# Tuning a minibinder against a Thermotogae DNA-binding protein

The target is a DNA-binding protein from Thermotogae, possibly a single domain of it. Its site consists mostly of strands and loops, with a helix at one edge, and mixes aromatic, polar and charged side chains.

Target sequence: MIYRETDDILFVRLDNHEDFYESLQKVLVDTGTKSGIVINGIGMLRDFELGWFNIQCTRYEKKRYSMPHELLSLQGNIALKNGEIFIHLHASLAGPSNEAFGGHLFGGAVCNTAEIFILKTPGLSLKRGEGELFNPLI

Starting binder: GNPNLTPEELQKLRRKVAKLLNEAEEAAAQRGPGKARENEARIELLKQILEAIQRAMQGDATDADVELIEQAYRALQ

Backbone model:
């Protein structure tokens, strides 16, 4: 991976075969980015996992996708959870049919590249609070 | 068997265990495959507790299920 930053913007390029979350976490730790907005991300993912929160059972229903898919959108936020950097992302992806689908991104490996832009928000000091079903952004 | 919890207490316990399991799974995802094993035992235990609670809600809990549910209830008070 590589990254470059201004006062407000962090650009991250993840490279082929890198683990998506592990690599992004490393960049955030290296840059001290504890609060932010993932503005966008495009590229390709493989061996990724998407989740849908089933309200009735209060559990994520997860599905794994082994084949490479286009990463059409990546959105979310960065906050501290129990003093550690926590990344909350939703993604939209498409396979060979170009039909788009998405969900809560639980993980995956980068295929070819992933190009991600992050707005740093240190003045907001975003944190994950305690909720009944999930830990809301505060 | 039949755990010594009201139906309301059992539902509340189910939600707490489900939330802890979601958190453990998300934490494992954030750490990547090299470190995911650090939470495997905890994730497996939380899954077993949740399954025991589901069986109890259906009237199908074993004596082992009842013991596990009551231990989890005491631990999470």
């Amino acid at each position: 991976m590589i990254y470059r930053e201004t006062d407000d913007i962090l650009f991250v390029r993840l490279d082929n075969h890198e683990d998506f979350y592990e690599s992004l976490q490393k960049v955030l730790v290296d840059t001290g980015t504890k609060s932010g907005i993932v503005i966008n991300g495009i590229g390709m993912l493989r061996d990724f996992e998407l989740g849908w929160f089933n309200i009735q059972c209060t559990r994520y229903e997860k599905k794994r996708y082994s084949m490479p898919h286009e990463l059409l959108s990546l959105q979310g936020n960065i906050a501290l959870k129990n003093g550690e950097i926590f990344i909350h992302l939703h993604a939209s992806l498409a396979g060979p049919s170009n039909e788009a689908f998405g969900g809560h991104l639980f993980g995956g490996a980068v295929c070819n590249t992933a190009e991600i832009f992050i707005l740093k928000t240190p003045g907001l000091s975003l944190k994950r609070g305690e909720g009944e079903l999930f830990n809301p952004l505060i | 068997g039949n755990p010594n919890l009201t139906p309301e207490e059992l539902q509340k316990l189910r939600r707490k265990v489900a939330k802890l399991l979601n958190e453990a799974e998300e934490a494992a995802a954030q750490r990547g495959p090299g470190k995911a094993r650090e939470n495997e035992a905890r994730i497996e235990l939380l899954k077993q507790i949740l399954e025991a609670i589901q069986r109890a809600m259906q009237g199908d809990a074993t004596d082992a299920d009842v013991e596990l549910i009551e231990q989890a209830y005491r631990a999470l008070q």

The 77-residue binder met this site mainly through its first helix. Each round made changes to the working design, the best binder so far, and was compared with it. All structures and binding effects here are model predictions, not experimental findings.

## Round 1: N22E/Q30V

N22E/Q30V, in the binder's first helix, was predicted to strongly disfavor binding. N22 had hydrogen-bonded to the target's R59 and T58 backbone. Q30 had packed against target Y21, F86 and I87 and hydrogen-bonded to Q25 and the I87 backbone. Valine's short side chain cannot make such bonds, but the variant had no reliable placement, leaving the cause uncertain.

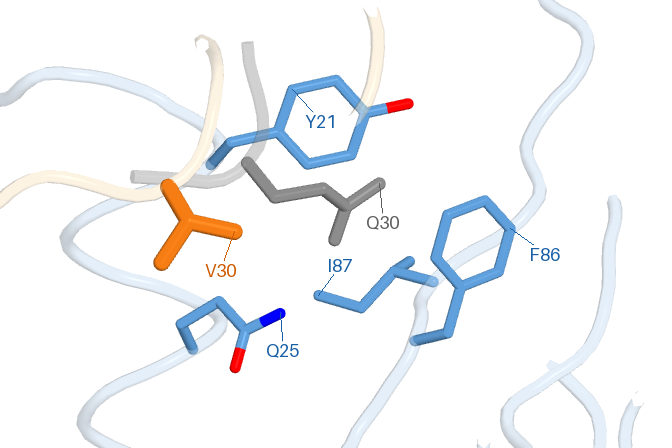
Q30V laid onto the earlier design's pose near target Y21, Q25, F86 and I87, with the old side chain gray, the new one orange and target residues blue. These views use one predicted model apiece and draw its polar contacts as dashes; a bond that most other predictions lack is treated as absent in the text.

## Round 2: E25D/Q30F

With E25D/Q30F, the modelled complex seemed much more loosely bound. Binder E25 had formed salt bridges with target R59 and K62. Aspartate keeps the charge but shortens the reach, while phenylalanine gives up Q30's polar tip. Either could have hurt, and no dependable structure emerged to show which.

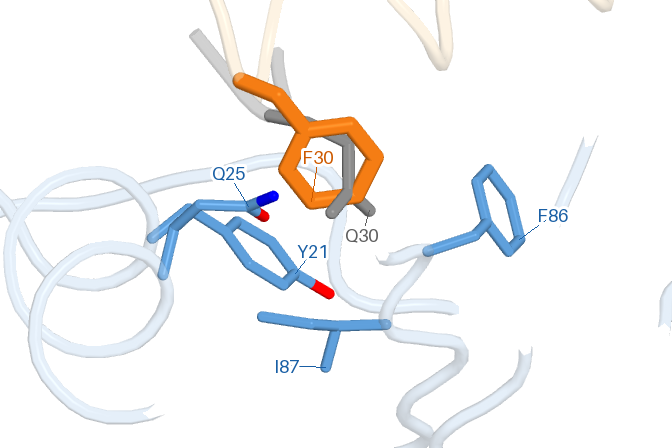
Q30F beside target Y21, Q25, F86 and I87.

## Round 3: A18L/E26K

When the binder carried A18L/E26K, its predicted affinity fell. A18 had rested on target T58 and R59, whereas leucine kept only R59. K26 retained E26's packing on target F86 and F106 and added Y60, but lost the hydrogen bond to H104. Binder R14, Q30 and L50 also lost contacts, suggesting that the added bulk or reversed charge had unseated the helix.

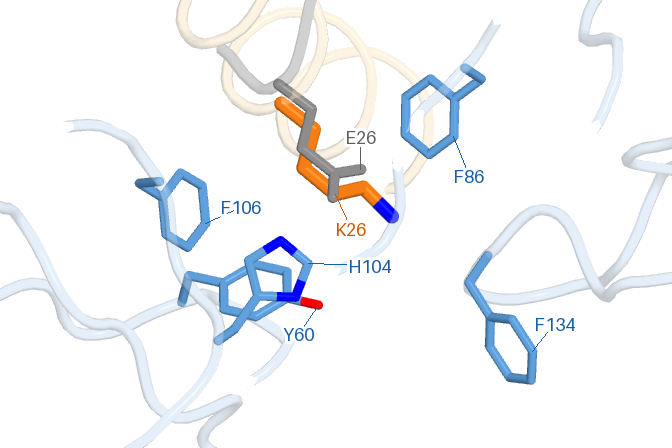
E26K among target Y60, F86, H104, F106 and F134.

## Round 4: E23P/Q30F

E23P/Q30F was expected to weigh heavily against binding. Binder E23 had hydrogen-bonded to target N135 while lying near the like-charged E130. Proline removes that repulsion but tends to break a helix, and phenylalanine again removed Q30's hydrogen-bonding amide. The binder could not be placed with confidence.

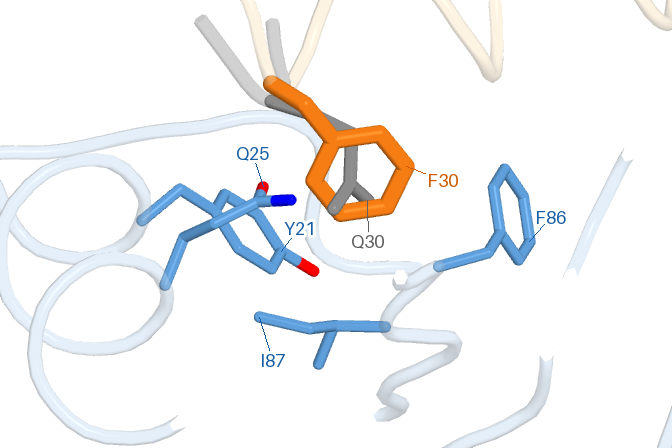
Q30F with target Y21, Q25, F86 and I87.

## Round 5: L21W/Q30E

With L21W/Q30E, the computed complex appeared far looser, and its geometry was unresolved. Binder L21 had lain against target R59, where tryptophan may have been too bulky. Glutamate has nearly glutamine's shape, but it is charged and lacks the amide hydrogens, a plausible handicap beside the target's F86 and I87.

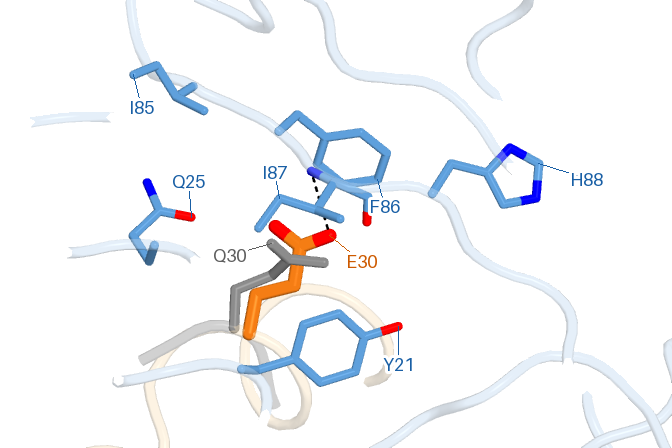
Q30E near target Y21, Q25, F86 and I87.

## Round 6: K19A/P33A

When the binder carried K19A/P33A, its predicted affinity held about steady, and the working design was retained. K19 had formed a salt bridge with target E130, hydrogen-bonded to the G131 backbone and N135, and packed on L133 and F134. Alanine merely grazed E132.

In the loop after the first helix, A33 replaced proline's packing on target D19 with a backbone hydrogen bond. Binder N22 and E26 also gained contacts with target Y60. Either K19 mattered less than its contacts suggested, or these gains offset its loss.

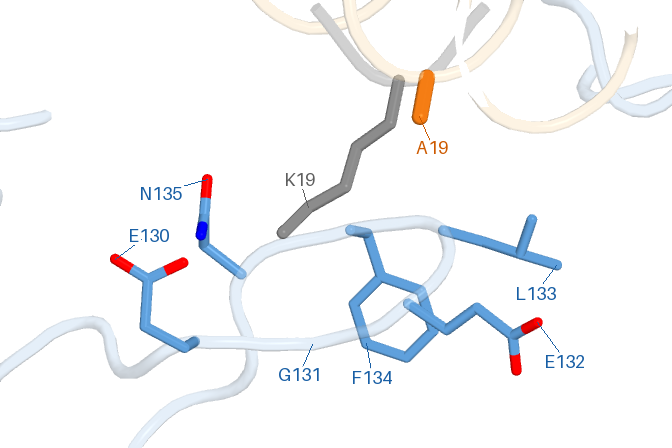
K19A against the target loop from E130 to N135.

## Round 7: E23K/Q30M

E23K/Q30M was predicted to sharply disfavor binding. Lysine could in principle have turned E23's repulsion from target E130 into attraction, and methionine could have imitated Q30's packing, though without its hydrogen bonds. No trustworthy arrangement was found, so neither possibility could be checked.

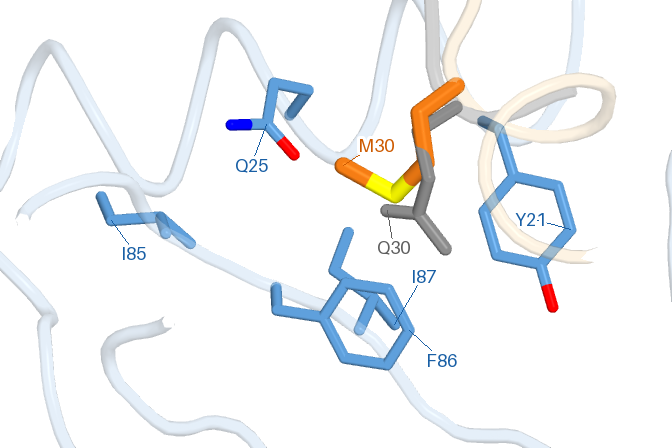
Q30M near target Y21, Q25, F86 and I87.

## Round 8: R15I/P33Q

With R15I/P33Q, the modelled complex seemed more tightly bound, and this became the working design. I15 gave up arginine's salt bridge with target E132 and only brushed T58 and L133. Where P33 had simply rested on target D19, Q33 bonded to it through its own backbone, hydrogen-bonded to the D47 backbone and packed on G107 and G108.

Glycines leave room for a side chain to approach the backbone, which may suit glutamine. Binder K35 also gained a salt bridge with target E22, while E26 lost its bond to target H104. The loop is a plausible source of the gain, though neither change was tested alone.

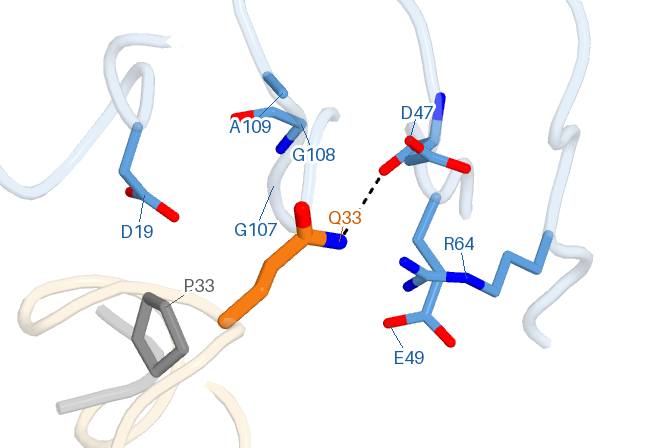
P33Q among target D19, D47, G107 and G108.

## Round 9: A18E/Q30E

When the binder carried A18E/Q30E, its expected affinity dropped steeply. A18 had packed on target R59, so a glutamate there might have paired with the arginine, but no credible binding geometry resulted. Crowding at position 18, or a charge in Q30's place beside target F86 and I87, could have been responsible.

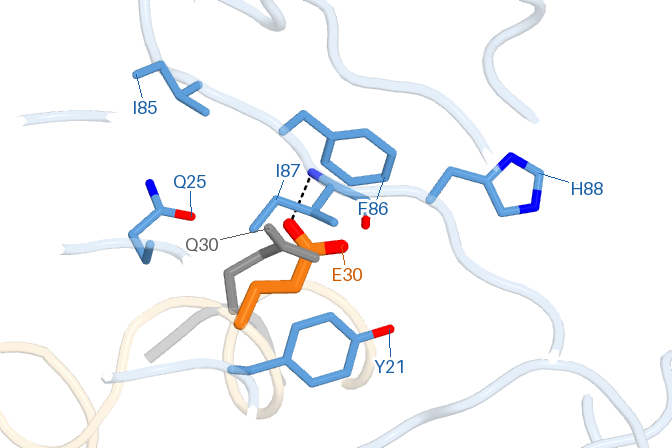
A18E's companion change, Q30E, near target Y21, Q25, F86 and I87.

## Round 10: A29R/L50F

A29R/L50F was computed to strongly disfavor binding. R29 kept alanine's contact with target F106 and added hydrogen bonds to Y21 and the I87 backbone. On the second helix, F50 extended leucine's packing from target R59 to C57. However, binder Q30 lost its bond to target Q25, and K35 its packing on target E22. Arginine may have intruded on Q30's partners, but the contacts do not explain so large a drop.

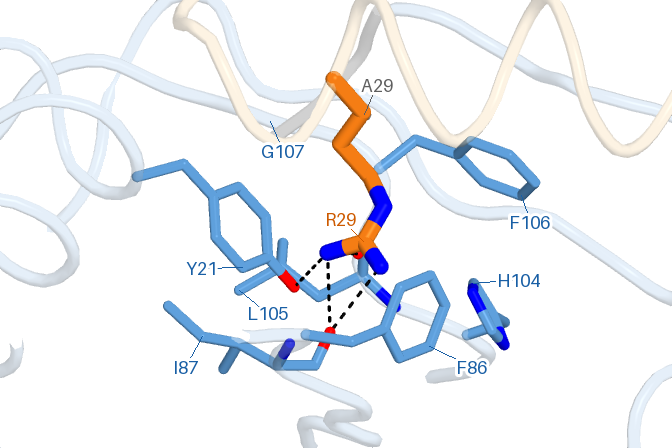
A29R beside target Y21, F86, I87 and F106.

## Round 11: R14L/E23M

With R14L/E23M, the predicted complex seemed much looser. R14 had hydrogen-bonded to the target's T58 and C57 backbone, whereas leucine made no lasting contact. M23 escaped the repulsion from target E130 but hardly reached K81 and N135. Binder A18, K19 and E26 all lost packing, so R14 may have helped hold the helix in position.

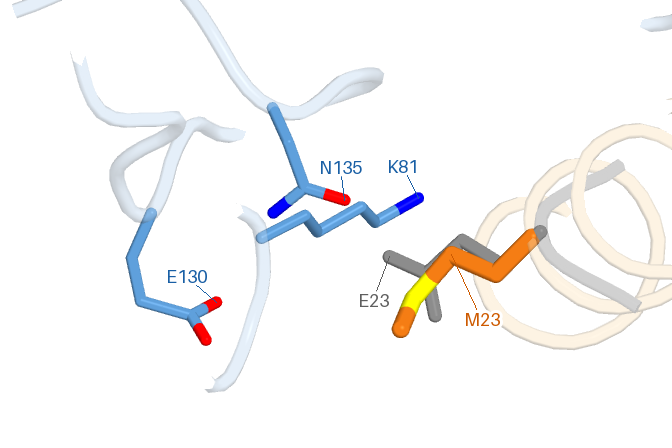
E23M near target K81, E130 and N135.

## Round 12: N22I/K47Q

When the binder carried N22I/K47Q, its predicted affinity rose, and both changes were carried forward. N22 had hydrogen-bonded to the target's T58 backbone and packed on R59 and Y60. Isoleucine instead settled against F53, L133 and F134, a hydrophobic patch suited to a branched, nonpolar side chain.

Binder I15 now packed on target E132 and L133, and E26 formed a salt bridge with target K81, although R14, A18 and K19 each gave up some contact. Position 47, on the second helix, had no sustained target contact before or after. That makes N22I the likelier contributor, though it was not isolated.

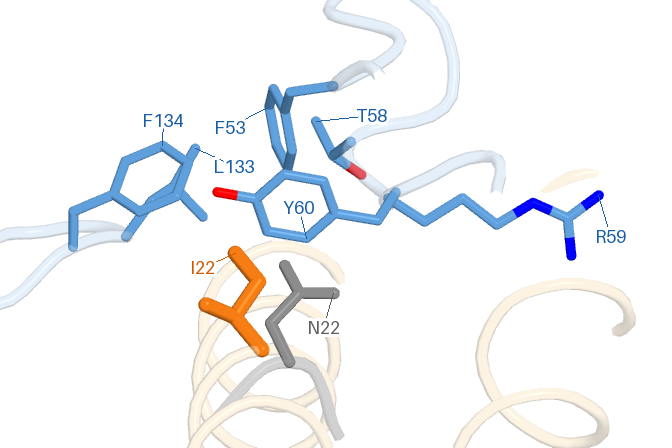
N22I among target F53, T58, R59, Y60, L133 and F134.

## Round 13: E26R/Q30H

E26R/Q30H was predicted to work strongly against binding. R26 hydrogen-bonded to target Y60 and packed on F86 and F134, but forfeited E26's salt bridge with K81. H30 kept glutamine's hold on target I87 while losing Q25 and F86. Binder Q33 also lost its bonds to target D19 and D47, suggesting that the disturbance had spread into the loop.

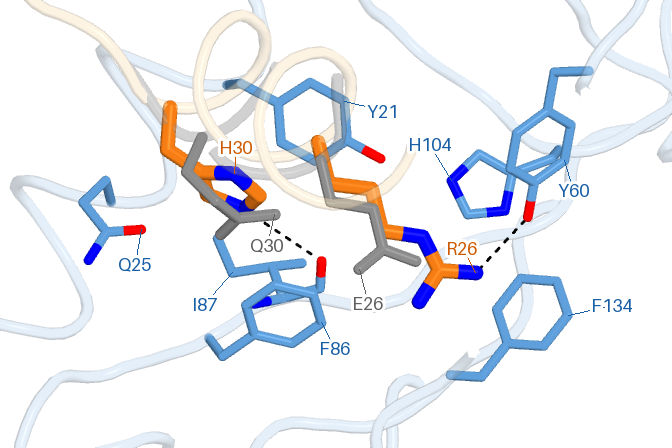
E26R/Q30H with target Q25, Y60, F86, I87 and F134.

## Round 14: E23R/G32I

With E23R/G32I, the modelled complex appeared far more loosely bound. R23 did turn the repulsion from target E130 into a salt bridge, but binder K19 lost its bond to the target's G131 backbone.

G32 had lain lightly against target D19, Y21 and E22, whereas I32 just skimmed E84. Binder R31 took up contacts with glycine's former neighbors, and Q33 lost its bonds to target D19 and D47. Glycine permits backbone angles that isoleucine resists, so the loop may have been forced out of shape.

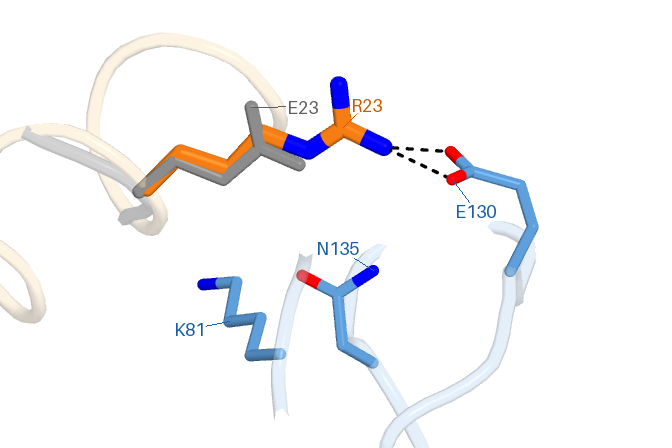
E23R beside target K81, E130 and N135.

## Round 15: E23W/Q30R

When the binder carried E23W/Q30R, its computed affinity fell sharply. Tryptophan removed the like charge near target E130 but scarcely met K81. R30 still packed on target F86, yet exchanged Q30's bonds to Q25 and the I87 backbone for a bond to the I85 backbone. Arginine was perhaps too long for glutamine's niche.

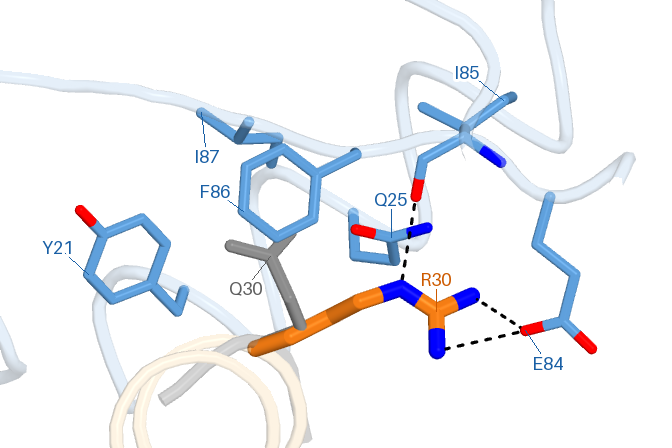
Q30R near target Q25, I85, F86 and I87.

## Round 16: R31K/Q54I

R31K/Q54I was predicted to favor binding and became the working design. At the end of the first helix, K31 remained in only glancing contact with target E22. On the second helix, I54 packed against target C57, which glutamine had only grazed. A nonpolar side chain suits cysteine, and this may have outweighed the loss of a salt bridge between binder E51 and target R59. R31K could also have contributed.

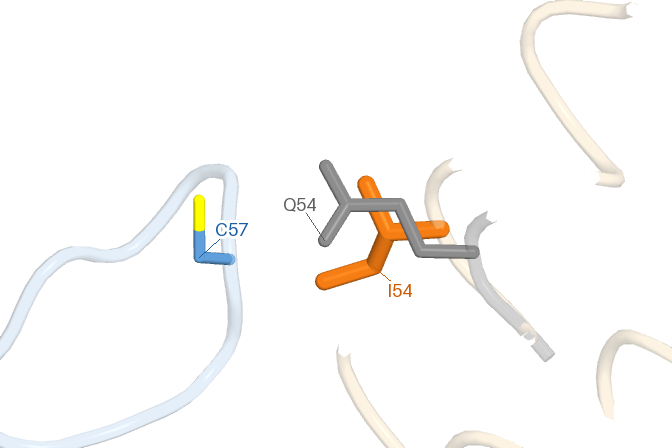
Q54I next to target C57.

## Round 17: I22Y/L50E

With I22Y/L50E, the predicted complex seemed much more loosely bound. Y22 kept contact with target F134 and reached Y60, but left F53 and L133. E50 traded leucine's packing on target R59 for a salt bridge. Binder R14, K19 and E23 gained hydrogen bonds, yet E26 lost target K81 and I54 lost target C57. The new polar contacts apparently did not compensate for these losses and the poorer hydrophobic fit.

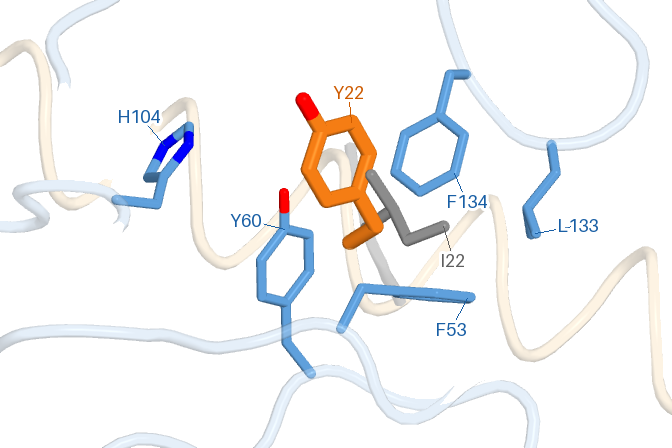
I22Y among target F53, Y60, L133 and F134.

## The final design

The best design came from round 16 and carried R15I/N22I/R31K/P33Q/K47Q/Q54I. It was predicted to bind far better than the starting binder, with a confidently modelled interface.

Final binder: GNPNLTPEELQKLRIKVAKLLIEAEEAAAQKGQGKARENEARIELLQQILEAIIRAMQGDATDADVELIEQAYRALQ

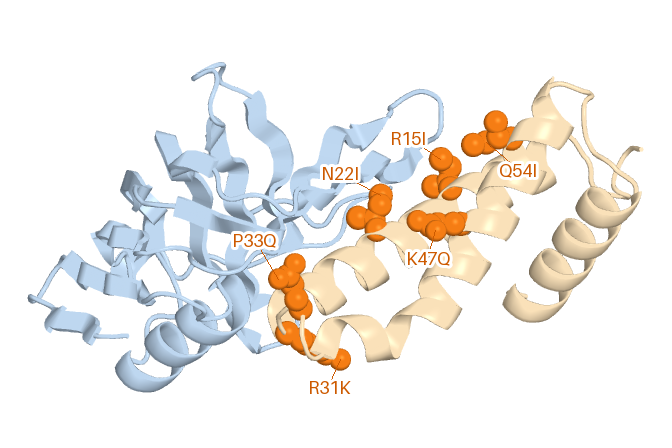
The final complex, with the target pale blue, the binder pale orange and the side chains that differ from the start as orange spheres.

## What this target wants

The predictions favor branched hydrophobic side chains at binder position 22, against target F53, L133 and F134, at 15, against E132 and L133, and at 54, against C57. Leucine at 50 packs on target R59, and small alanines at 18 and 29 fit against T58 and F106.

They also favor glutamines at the far end of the first helix and in the adjoining loop. Binder Q30 combines packing on target F86 and I87 with hydrogen bonds to Q25 and the I87 backbone, and every variant replacing it scored far worse in predicted binding. Binder Q33 reaches target D19, D47, G107 and G108, probably helped by the flexible G32.

Among charged positions, the predictions favor keeping binder E25 opposite target K62, E26 opposite K81, and R14 near the Q56 backbone. Binder K19 pairs with target E130 but may be more dispensable.

The modelled results argue against extra bulk at 18, 29 or 32, a positive charge at 26, or tyrosine at 22. Binder E23 looks mismatched beside target E130, yet no variant replacing it improved predicted binding. Because changes always came in pairs, each of these preferences remains an inference.